A binder for this site on a PIN domain-containing protein from Cyanophyceae faces a mixed chemical problem. Aromatic and aliphatic side chains on the target's helices lie beside charged groups and loops with exposed backbone. Covering the greasy parts sheds water favourably, but any polar group buried along the way needs a new partner.

Target sequence: MILYKSVGNRRQTLIYLDTHIVVWLYAGLTAKLSDCAKHLINENKLYISPIVRLGLQYLYEIGRITEKSDDIVLELVSCLDLKVCKKDFNLIINQSVIK

The starting binder is a nanobody: QVQLQESGGGLVQPGGSLRLSCAASGRTDGIISMSWFRQAPGKEREFVAVARWNRPFTFYADSVQGRFTVSRDDAKNTVYLQMNSLKPEDTAVYYCAINRRNDYGPIEQYWGQGTQVTVSS

Predicted structure:
Amino acid sequence: MILYKSVGNRRQTLIYLDTHIVVWLYAGLTAKLSDCAKHLINENKLYISPIVRLGLQYLYEIGRITEKSDDIVLELVSCLDLKVCKKDFNLIINQSVIK
Amino acid sequence: QVQLQESGGGLVQPGGSLRLSCAASGRTDGIISMSWFRQAPGKEREFVAVARWNRPFTFYADSVQGRFTVSRDDAKNTVYLQMNSLKPEDTAVYYCAINRRNDYGPIEQYWGQGTQVTVSS
């Protein structure tokens, strides 16, 4: 979930959330998050990749969650300033992540 | 401060049903969600179900999906857990939790005292 990206001559920390973390945040289930994860989420800009949007919609289609991916994402954009990234998923995976 | 009061626990035979309730009182503005967790002896506390406040979102642990239903009564600041097709593996202390936030603070979590559910012949 922690990724680093060079921006000019500086390293920038990017926090990419996986599908389960998105569900826990949206539900307000802070007990599911480690103290480290809570700190990183509170202190950094938050991102999701297109694969996470697909994962959320899958969970909705199979009845595991009861709101559509787009509605969840829109709310998280509004209340947590979540960013939706269009970057190549393989490029993102090759960096360090927090789960 | 928020106080949570669980009720509805008890002893039931396998295949039976119970309905848990959890009422929130005190500082109840800014509710994000109310949820159920459980802890069996010798095990870590585990997530069971959550209802987000003022949105149609619910979510369940795999082990209870299809058997348990979480619901809420917004006017009473109360969450419910309807537990059907109970198994001995569901035996645990069930805890209610609330997550809330005021405009300028972090998310705060409060826990109830727990209610015992025992599924045994």
């Amino acid at each position: 979930m922690i990724l680093y990206k060079s921006v000019g001559n500086r390293r920038q920390t990017l926090i990419y959330l996986d599908t389960h973390i998105v569900v826990w945040l949206y539900a307000g289930l802070t007990a599911k998050l480690s103290d480290c994860a809570k700190h990183l989420i509170n202190e950094n800009k938050l991102y999701i990749s297109p694969i996470v949007r697909l994962g959320l919609q899958y969970l909705y289609e199979i009845g595991r969650i009861t709101e559509k991916s787009d509605d969840i994402v829109l709310e998280l954009v509004s209340c947590l300033d979540l960013k939706v990234c269009k970057k190549d998923f393989n490029l993102i995976i090759n960096q360090s992540v927090i789960k | 401060q928020v106080q949570l009061q669980e009720s509805g626990g008890g002893l039931v035979q396998p295949g039976g049903s119970l309905r848990l309730s959890c009422a929130a009182s005190g500082r109840t503005d800014g509710i994000i969600s109310m949820s159920w967790f459980r802890q069996a002896p010798g095990k870590e506390r585990e997530f069971v179900a959550v209802a987000r406040w003022n949105r149609p979102f619910t979510f369940y642990a795999d082990s209870v999906q299809g058997r348990f239903t979480v619901s809420r009564d917004d006017a009473k600041n109360t969450v419910y857990l309807q537990m059907n097709s109970l198994k001995p593996e569901d035996t645990a202390v069930y805890y209610c939790a609330i997550n809330r936030r005021n405009d300028y603070g972090p998310i705060e979590q409060y826990w109830g005292q727990g209610t015992q559910v025992t599924v045994s012949s």

All structures and binding effects here come from computation, not experiment. Numbering runs sequentially along each chain, rather than by an antibody scheme. Each round tests one swap in the binder against the working design, the best so far.

Round 1. Does Thr58→Phe in CDR2 tend to improve or spoil binding?

Prediction: it seems to do neither. Thr58 hydrogen-bonds to the target's Thr66 through both backbone and side chain. Phenylalanine keeps only the backbone bond, suggesting that the hydroxyl is dispensable. Thr58 stays.

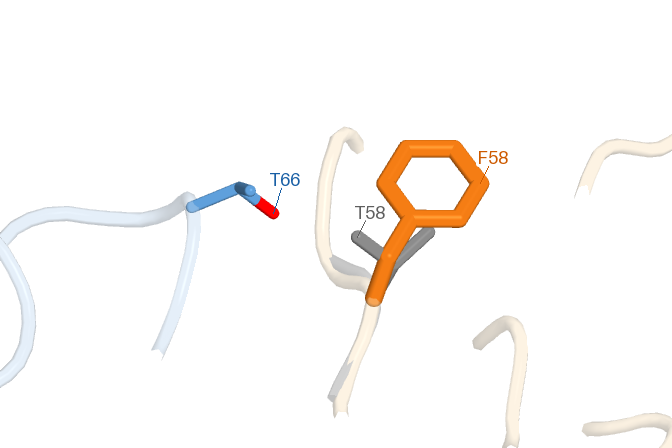
Thr58→Phe beside Thr66, with the old side chain gray, the new one orange and the target's residues blue. Each close-up shows one of several predicted models, with close polar atoms joined by dashes; the text goes by what most predictions agree on, which may be fewer bonds.

Round 2. Does Arg52→Asn in CDR2 favour or disfavour binding?

Prediction: it favours binding. Arginine packs against the target's Tyr26, hydrogen-bonds to its backbone and forms a salt bridge with Glu75. Asparagine keeps the hydrogen bond, gives up the bridge and rests on Ala27. The binder's Thr58 and Tyr60 gain backbone-to-backbone bonds with the target's Thr66 and Arg64, though a few packing contacts elsewhere go. A shorter side chain may let the two backbones settle together. Asn52 joins the working design.

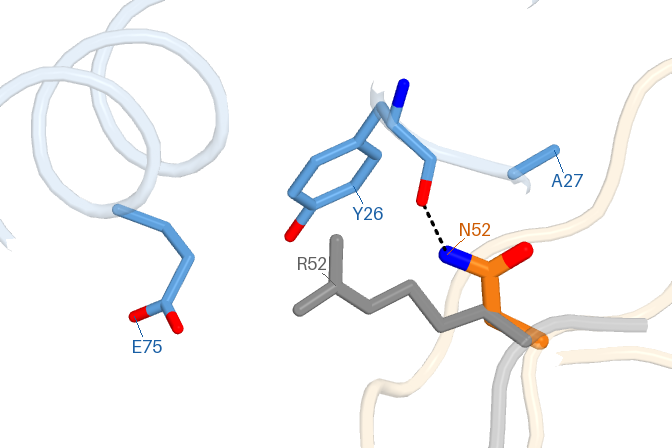
Arg52→Asn with the target's Tyr26, Ala27 and Glu75.

Round 3. Does Pro56→Glu in CDR2 improve affinity?

Prediction: no, affinity drops sharply. Proline lies against the target's Glu67 while its backbone bonds to Thr66. The variant has no reliable pose to inspect, but it may suffer from like charges meeting, or from losing the ring that restrains the loop.

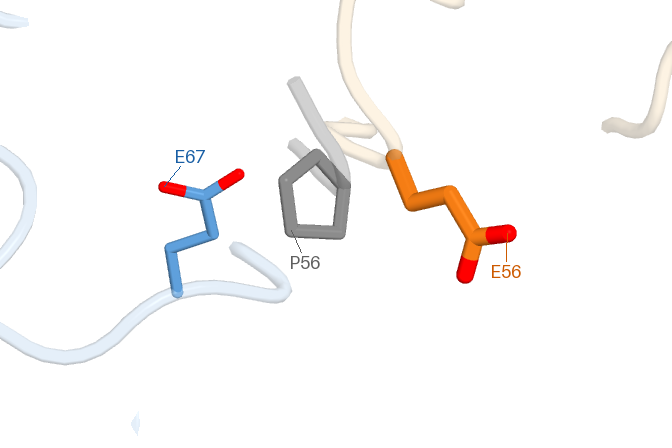
Pro56→Glu near the target's Glu67.

Round 4. Does the CDR1 variant Ser33→Thr bind more tightly than the working design?

Prediction: no, binding is much weaker, and its placement is uncertain. Serine hydrogen-bonds to the backbone of the target's Ala27. Threonine also has a hydroxyl, so its extra methyl group may be crowding a close approach.

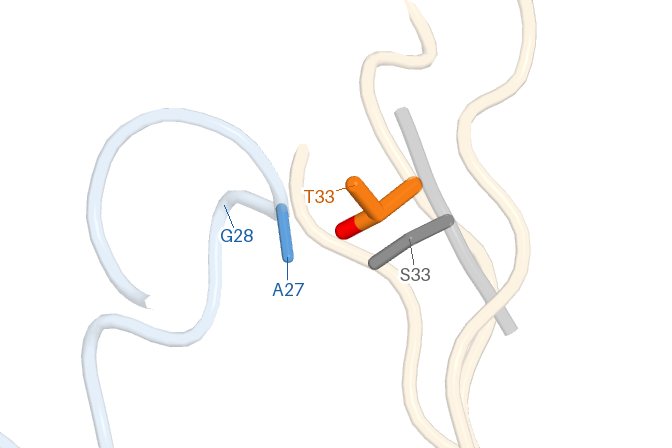
Ser33→Thr beside the target's Ala27 and Gly28.

Round 5. Does binding survive Pro56→Leu intact?

Prediction: no, it weakens greatly, and no convincing complex emerges. Leucine is uncharged, so repulsion from the target's Glu67 cannot explain both swaps here. Loss of proline's backbone restraint could.

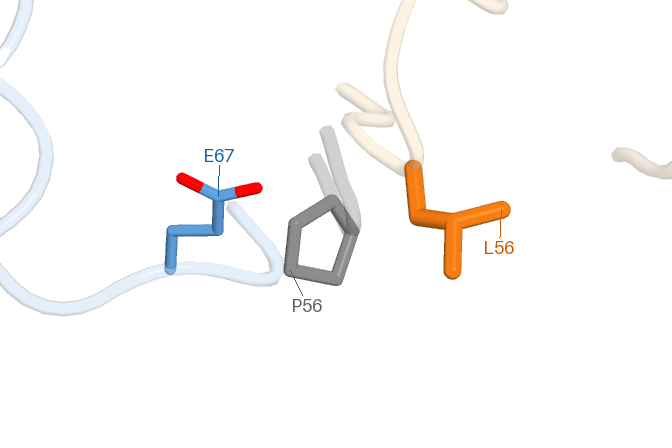
Pro56→Leu near the target's Glu67.

Round 6. Does Asn52→Val tend to improve or spoil binding?

Prediction: apparently neither. Valine still sits against the target's Ala27 but cannot hydrogen-bond to the Tyr26 backbone. Compact size may therefore matter more here than that bond. Asn52 stays.

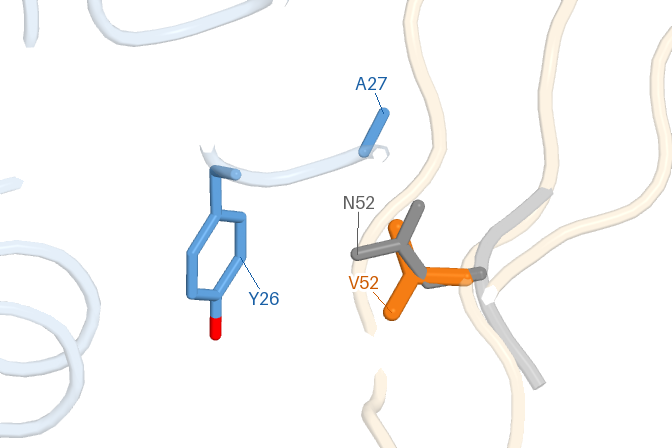
Asn52→Val with the target's Tyr26 and Ala27.

Round 7. Does Phe57→Asn in CDR2 favour or disfavour binding?

Prediction: it strongly disfavours binding, leaving no dependable pose. The phenyl ring packs among the target's Val23, Tyr26, Ile65, Glu67 and Ile72. A small polar amide is probably a poor filler for this largely hydrophobic patch.

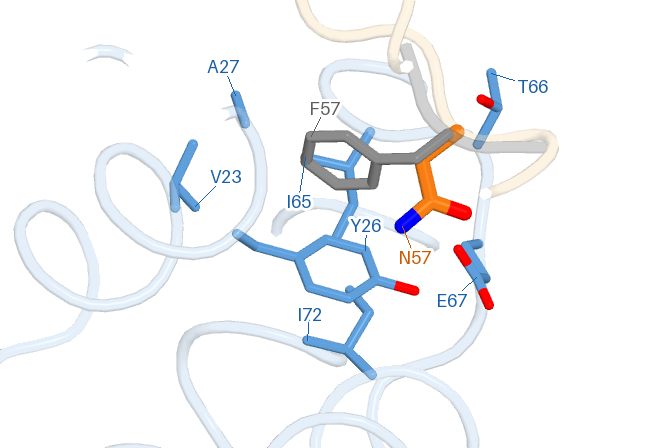
Phe57→Asn laid onto the earlier design's pose, among the target's Val23, Tyr26, Ile65, Glu67 and Ile72.

Round 8. Does Gln109→Phe in CDR3 improve affinity?

Prediction: no, affinity falls steeply, and the binder cannot be placed with confidence. Glutamine only grazes the target's Leu29 and Ala31, and such light contact does not explain so large a loss.

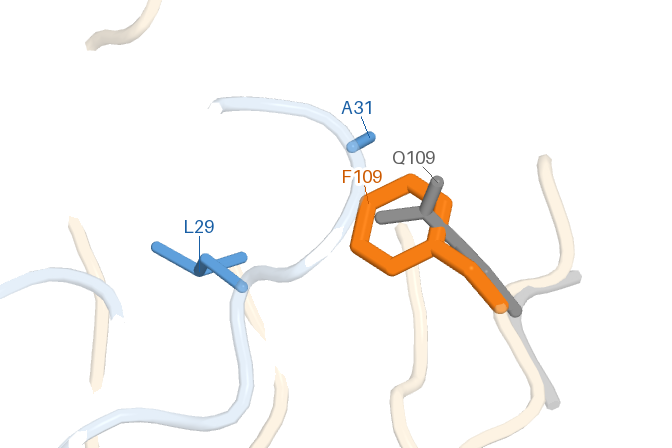
Gln109→Phe laid onto the earlier design's pose, near the target's Leu29 and Ala31.

Round 9. Does the CDR3 variant Ile107→Leu bind more tightly than the working design?

Prediction: no, binding is far weaker. Isoleucine rests on the target's Thr30, and leucine touches both Thr30 and Gly28. The binder's Arg55 also regains packing with the target's Glu67. These added contacts leave the decline unexplained.

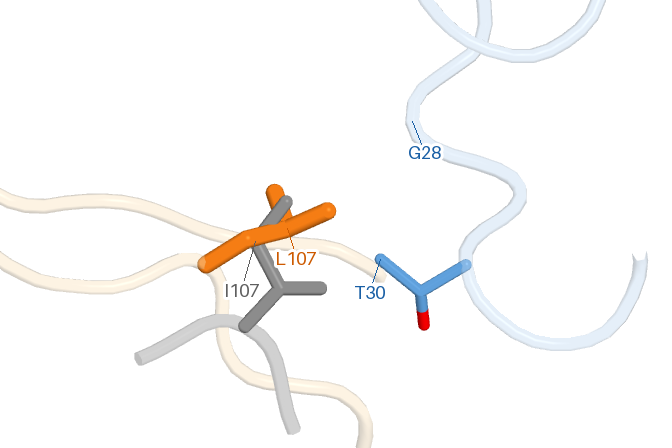
Ile107→Leu with the target's Gly28 and Thr30.

Round 10. Does binding survive Pro56→Ile intact?

Prediction: no, it weakens severely, with no trustworthy pose. Isoleucine, like leucine, offers a nonpolar surface to the target's Glu67, yet fares as poorly as glutamate. Proline's likely job is to shape the loop that meets the target's Thr66.

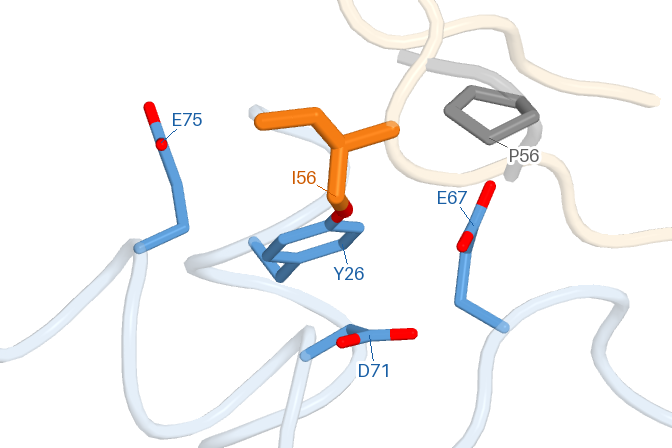
Pro56→Ile near the target's Tyr26, Glu67, Asp71 and Glu75.

Round 11. Does Ile32→Thr in CDR1 tend to improve or spoil binding?

Prediction: it tends to spoil it badly, and the complex is poorly defined. Isoleucine merely brushes the target's Ala27 and Gly28, too little to account for this. Its hydrophobic bulk may instead support the binder's own loop.

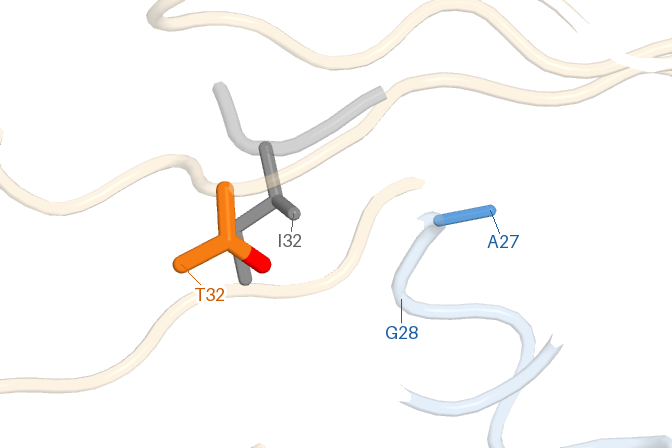
Ile32→Thr beside the target's Ala27 and Gly28.

Round 12. Does Asn52→Asp favour or disfavour binding?

Prediction: it heavily disfavours binding. Aspartate loses the hydrogen bond to the target's Tyr26 backbone and hardly reaches Ala27. The binder's Phe47 and Phe59 also lose contact with the target's Trp24, although new polar contacts form elsewhere. Since valine does without that hydrogen bond, the likelier problem is negative charge near backbone carbonyls and the target's Glu75.

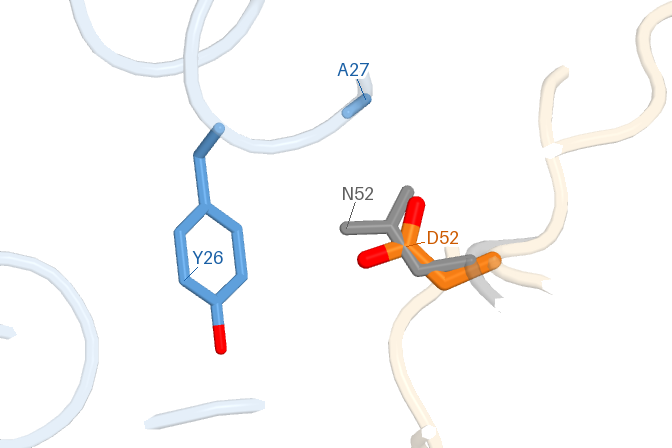
Asn52→Asp with the target's Tyr26 and Ala27.

Round 13. Does Phe59→Ile in CDR2 improve affinity?

Prediction: no, affinity drops a long way, and no credible pose is found. Phenylalanine spans the target's Val23, Trp24, Arg64 and Ile65. Isoleucine is also hydrophobic, but its branched shape may fit poorly where a flat ring lies.

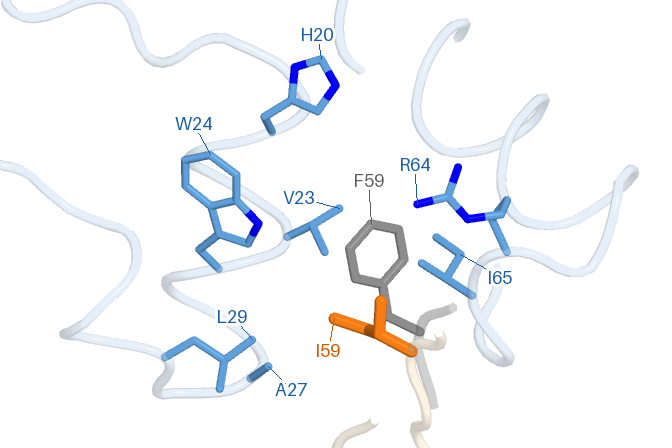
Phe59→Ile near the target's Val23, Trp24, Arg64 and Ile65.

Round 14. Does the CDR2 variant Arg55→Gln bind more tightly than the working design?

Prediction: no, binding is much weaker. Arginine hydrogen-bonds to the target's Tyr26 and forms salt bridges with Glu67 and Glu75. Glutamine only leans on Tyr26, and the binder's Tyr60 and Gln65 lose bonds to the target's backbone. This acidic corner appears to need a positive partner.

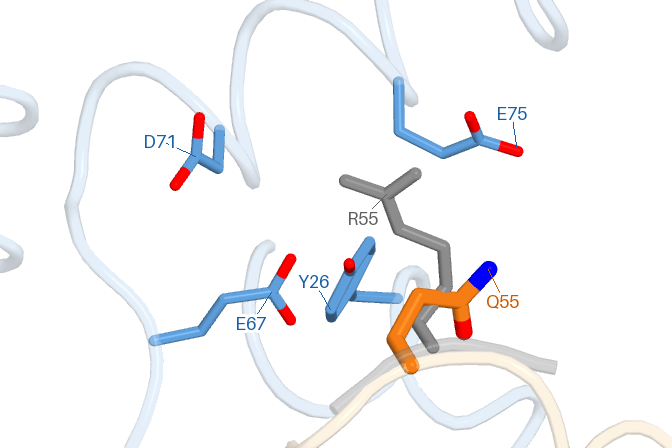
Arg55→Gln with the target's Tyr26, Glu67, Asp71 and Glu75.

Round 15. Does binding survive Phe59→Ala intact?

Prediction: no, it weakens. Alanine loses the target's Trp24 and scarcely touches Val23, Arg64 and Ile65. The penalty is smaller than with isoleucine, so an underfilled space may be easier to tolerate than a wrongly shaped filler.

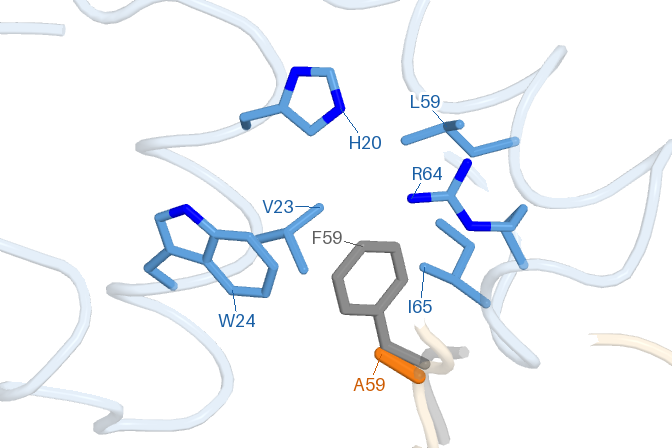
Phe59→Ala near the target's Val23, Trp24, Arg64 and Ile65.

Round 16. Does Asn99→Glu in CDR3 tend to improve or spoil binding?

Prediction: it tends to improve it. In the working design, asparagine simply rests on the target's Gly28. Glutamate packs against Leu29 and Thr30, and hydrogen-bonds to the Thr30 side chain and the backbone of Thr30 and Ala31. These two residues begin a helix, where free backbone NH groups plausibly welcome a carboxylate.

The binder's Ser33 shifts its bond from the target's Ala27 to Gly28, while Arg55 loses its Glu67 salt bridge and a bond to Tyr26. Glu99 joins Asn52 in the working design.

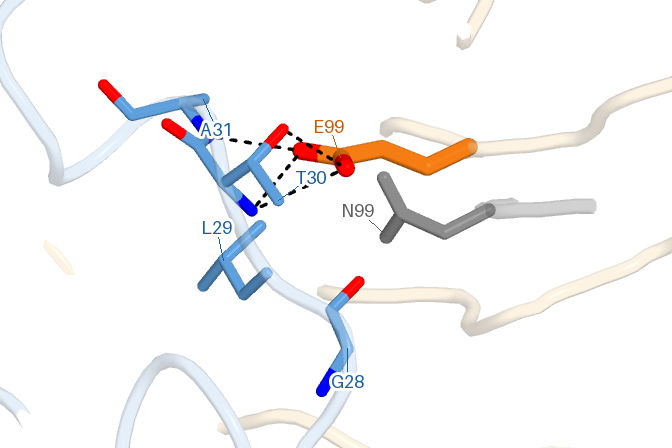
Asn99→Glu with the target's Gly28, Leu29, Thr30 and Ala31.

Round 17. Does Glu99→Tyr favour or disfavour binding?

Prediction: it disfavours binding by a wide margin. Tyrosine covers the target's Gly28, Leu29 and Ala31 but makes none of glutamate's hydrogen bonds. The binder's Ser33 and Arg55 revert to their earlier partners. Bulk seems a poor substitute for satisfying the polar groups at this helix end.

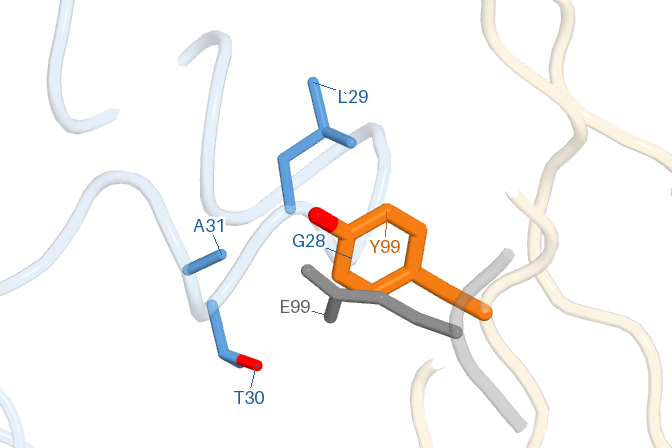
Glu99→Tyr with the target's Gly28, Leu29, Thr30 and Ala31.

Round 18. With Glu99 in place, does Ile107→Leu improve affinity?

Prediction: no, affinity is steady. Isoleucine now only skims the target's Thr30, while leucine packs against it, to no clear benefit. The same swap is costly in round 9, so its effect appears to depend on the surrounding design. Ile107 stays.

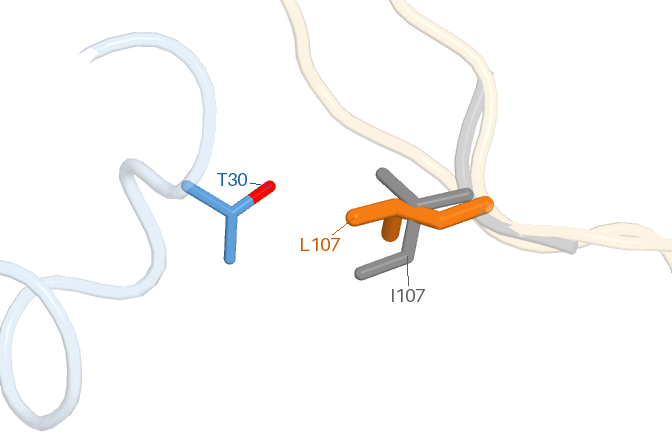
Ile107→Leu beside the target's Thr30.

Round 19. Does the Ser33→Tyr variant bind more tightly than the working design?

Prediction: no, binding is far weaker, with no settled pose. Serine now nestles against the target's Gly28 and hydrogen-bonds to its backbone. As with threonine, the likely trouble is lack of room.

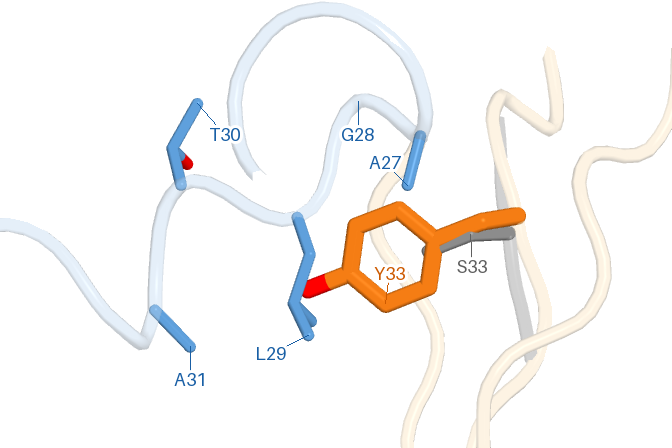
Ser33→Tyr near the target's Ala27, Gly28, Leu29, Thr30 and Ala31.

The best design overall carries Arg52→Asn/Asn99→Glu. Its interface is confidently modelled, and it is predicted to bind far better than the starting nanobody.

Final sequence: QVQLQESGGGLVQPGGSLRLSCAASGRTDGIISMSWFRQAPGKEREFVAVANWNRPFTFYADSVQGRFTVSRDDAKNTVYLQMNSLKPEDTAVYYCAIERRNDYGPIEQYWGQGTQVTVSS

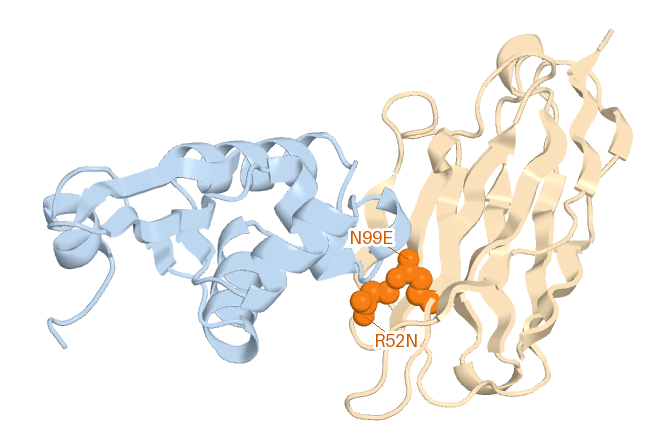
The whole final complex, with the target pale blue, the binder pale orange and the changed side chains as orange spheres.

What does this target want from a binder? The predictions favour phenylalanine at binder positions 57 and 59, covering the hydrophobic surface around the target's Val23 and Ile65. They favour Pro56, probably to shape the neighbouring stretch that hydrogen-bonds along the target's Arg64 and Thr66, and they allow some freedom in the side chain at 58. Charge does best when precisely placed, with the binder's Arg55 facing the target's Glu75 and its Glu99 meeting the helix start at Thr30 and Ala31. Binder position 52 suits a compact neutral residue, and position 33 a small serine.

The predictions argue against negative charge at 52, anything larger than serine at 33, an aromatic ring at 99 and replacing Pro56 or either phenylalanine. They also favour keeping the binder's Ile32 and Gln109, whose light contact with the target does not make them safe to swap.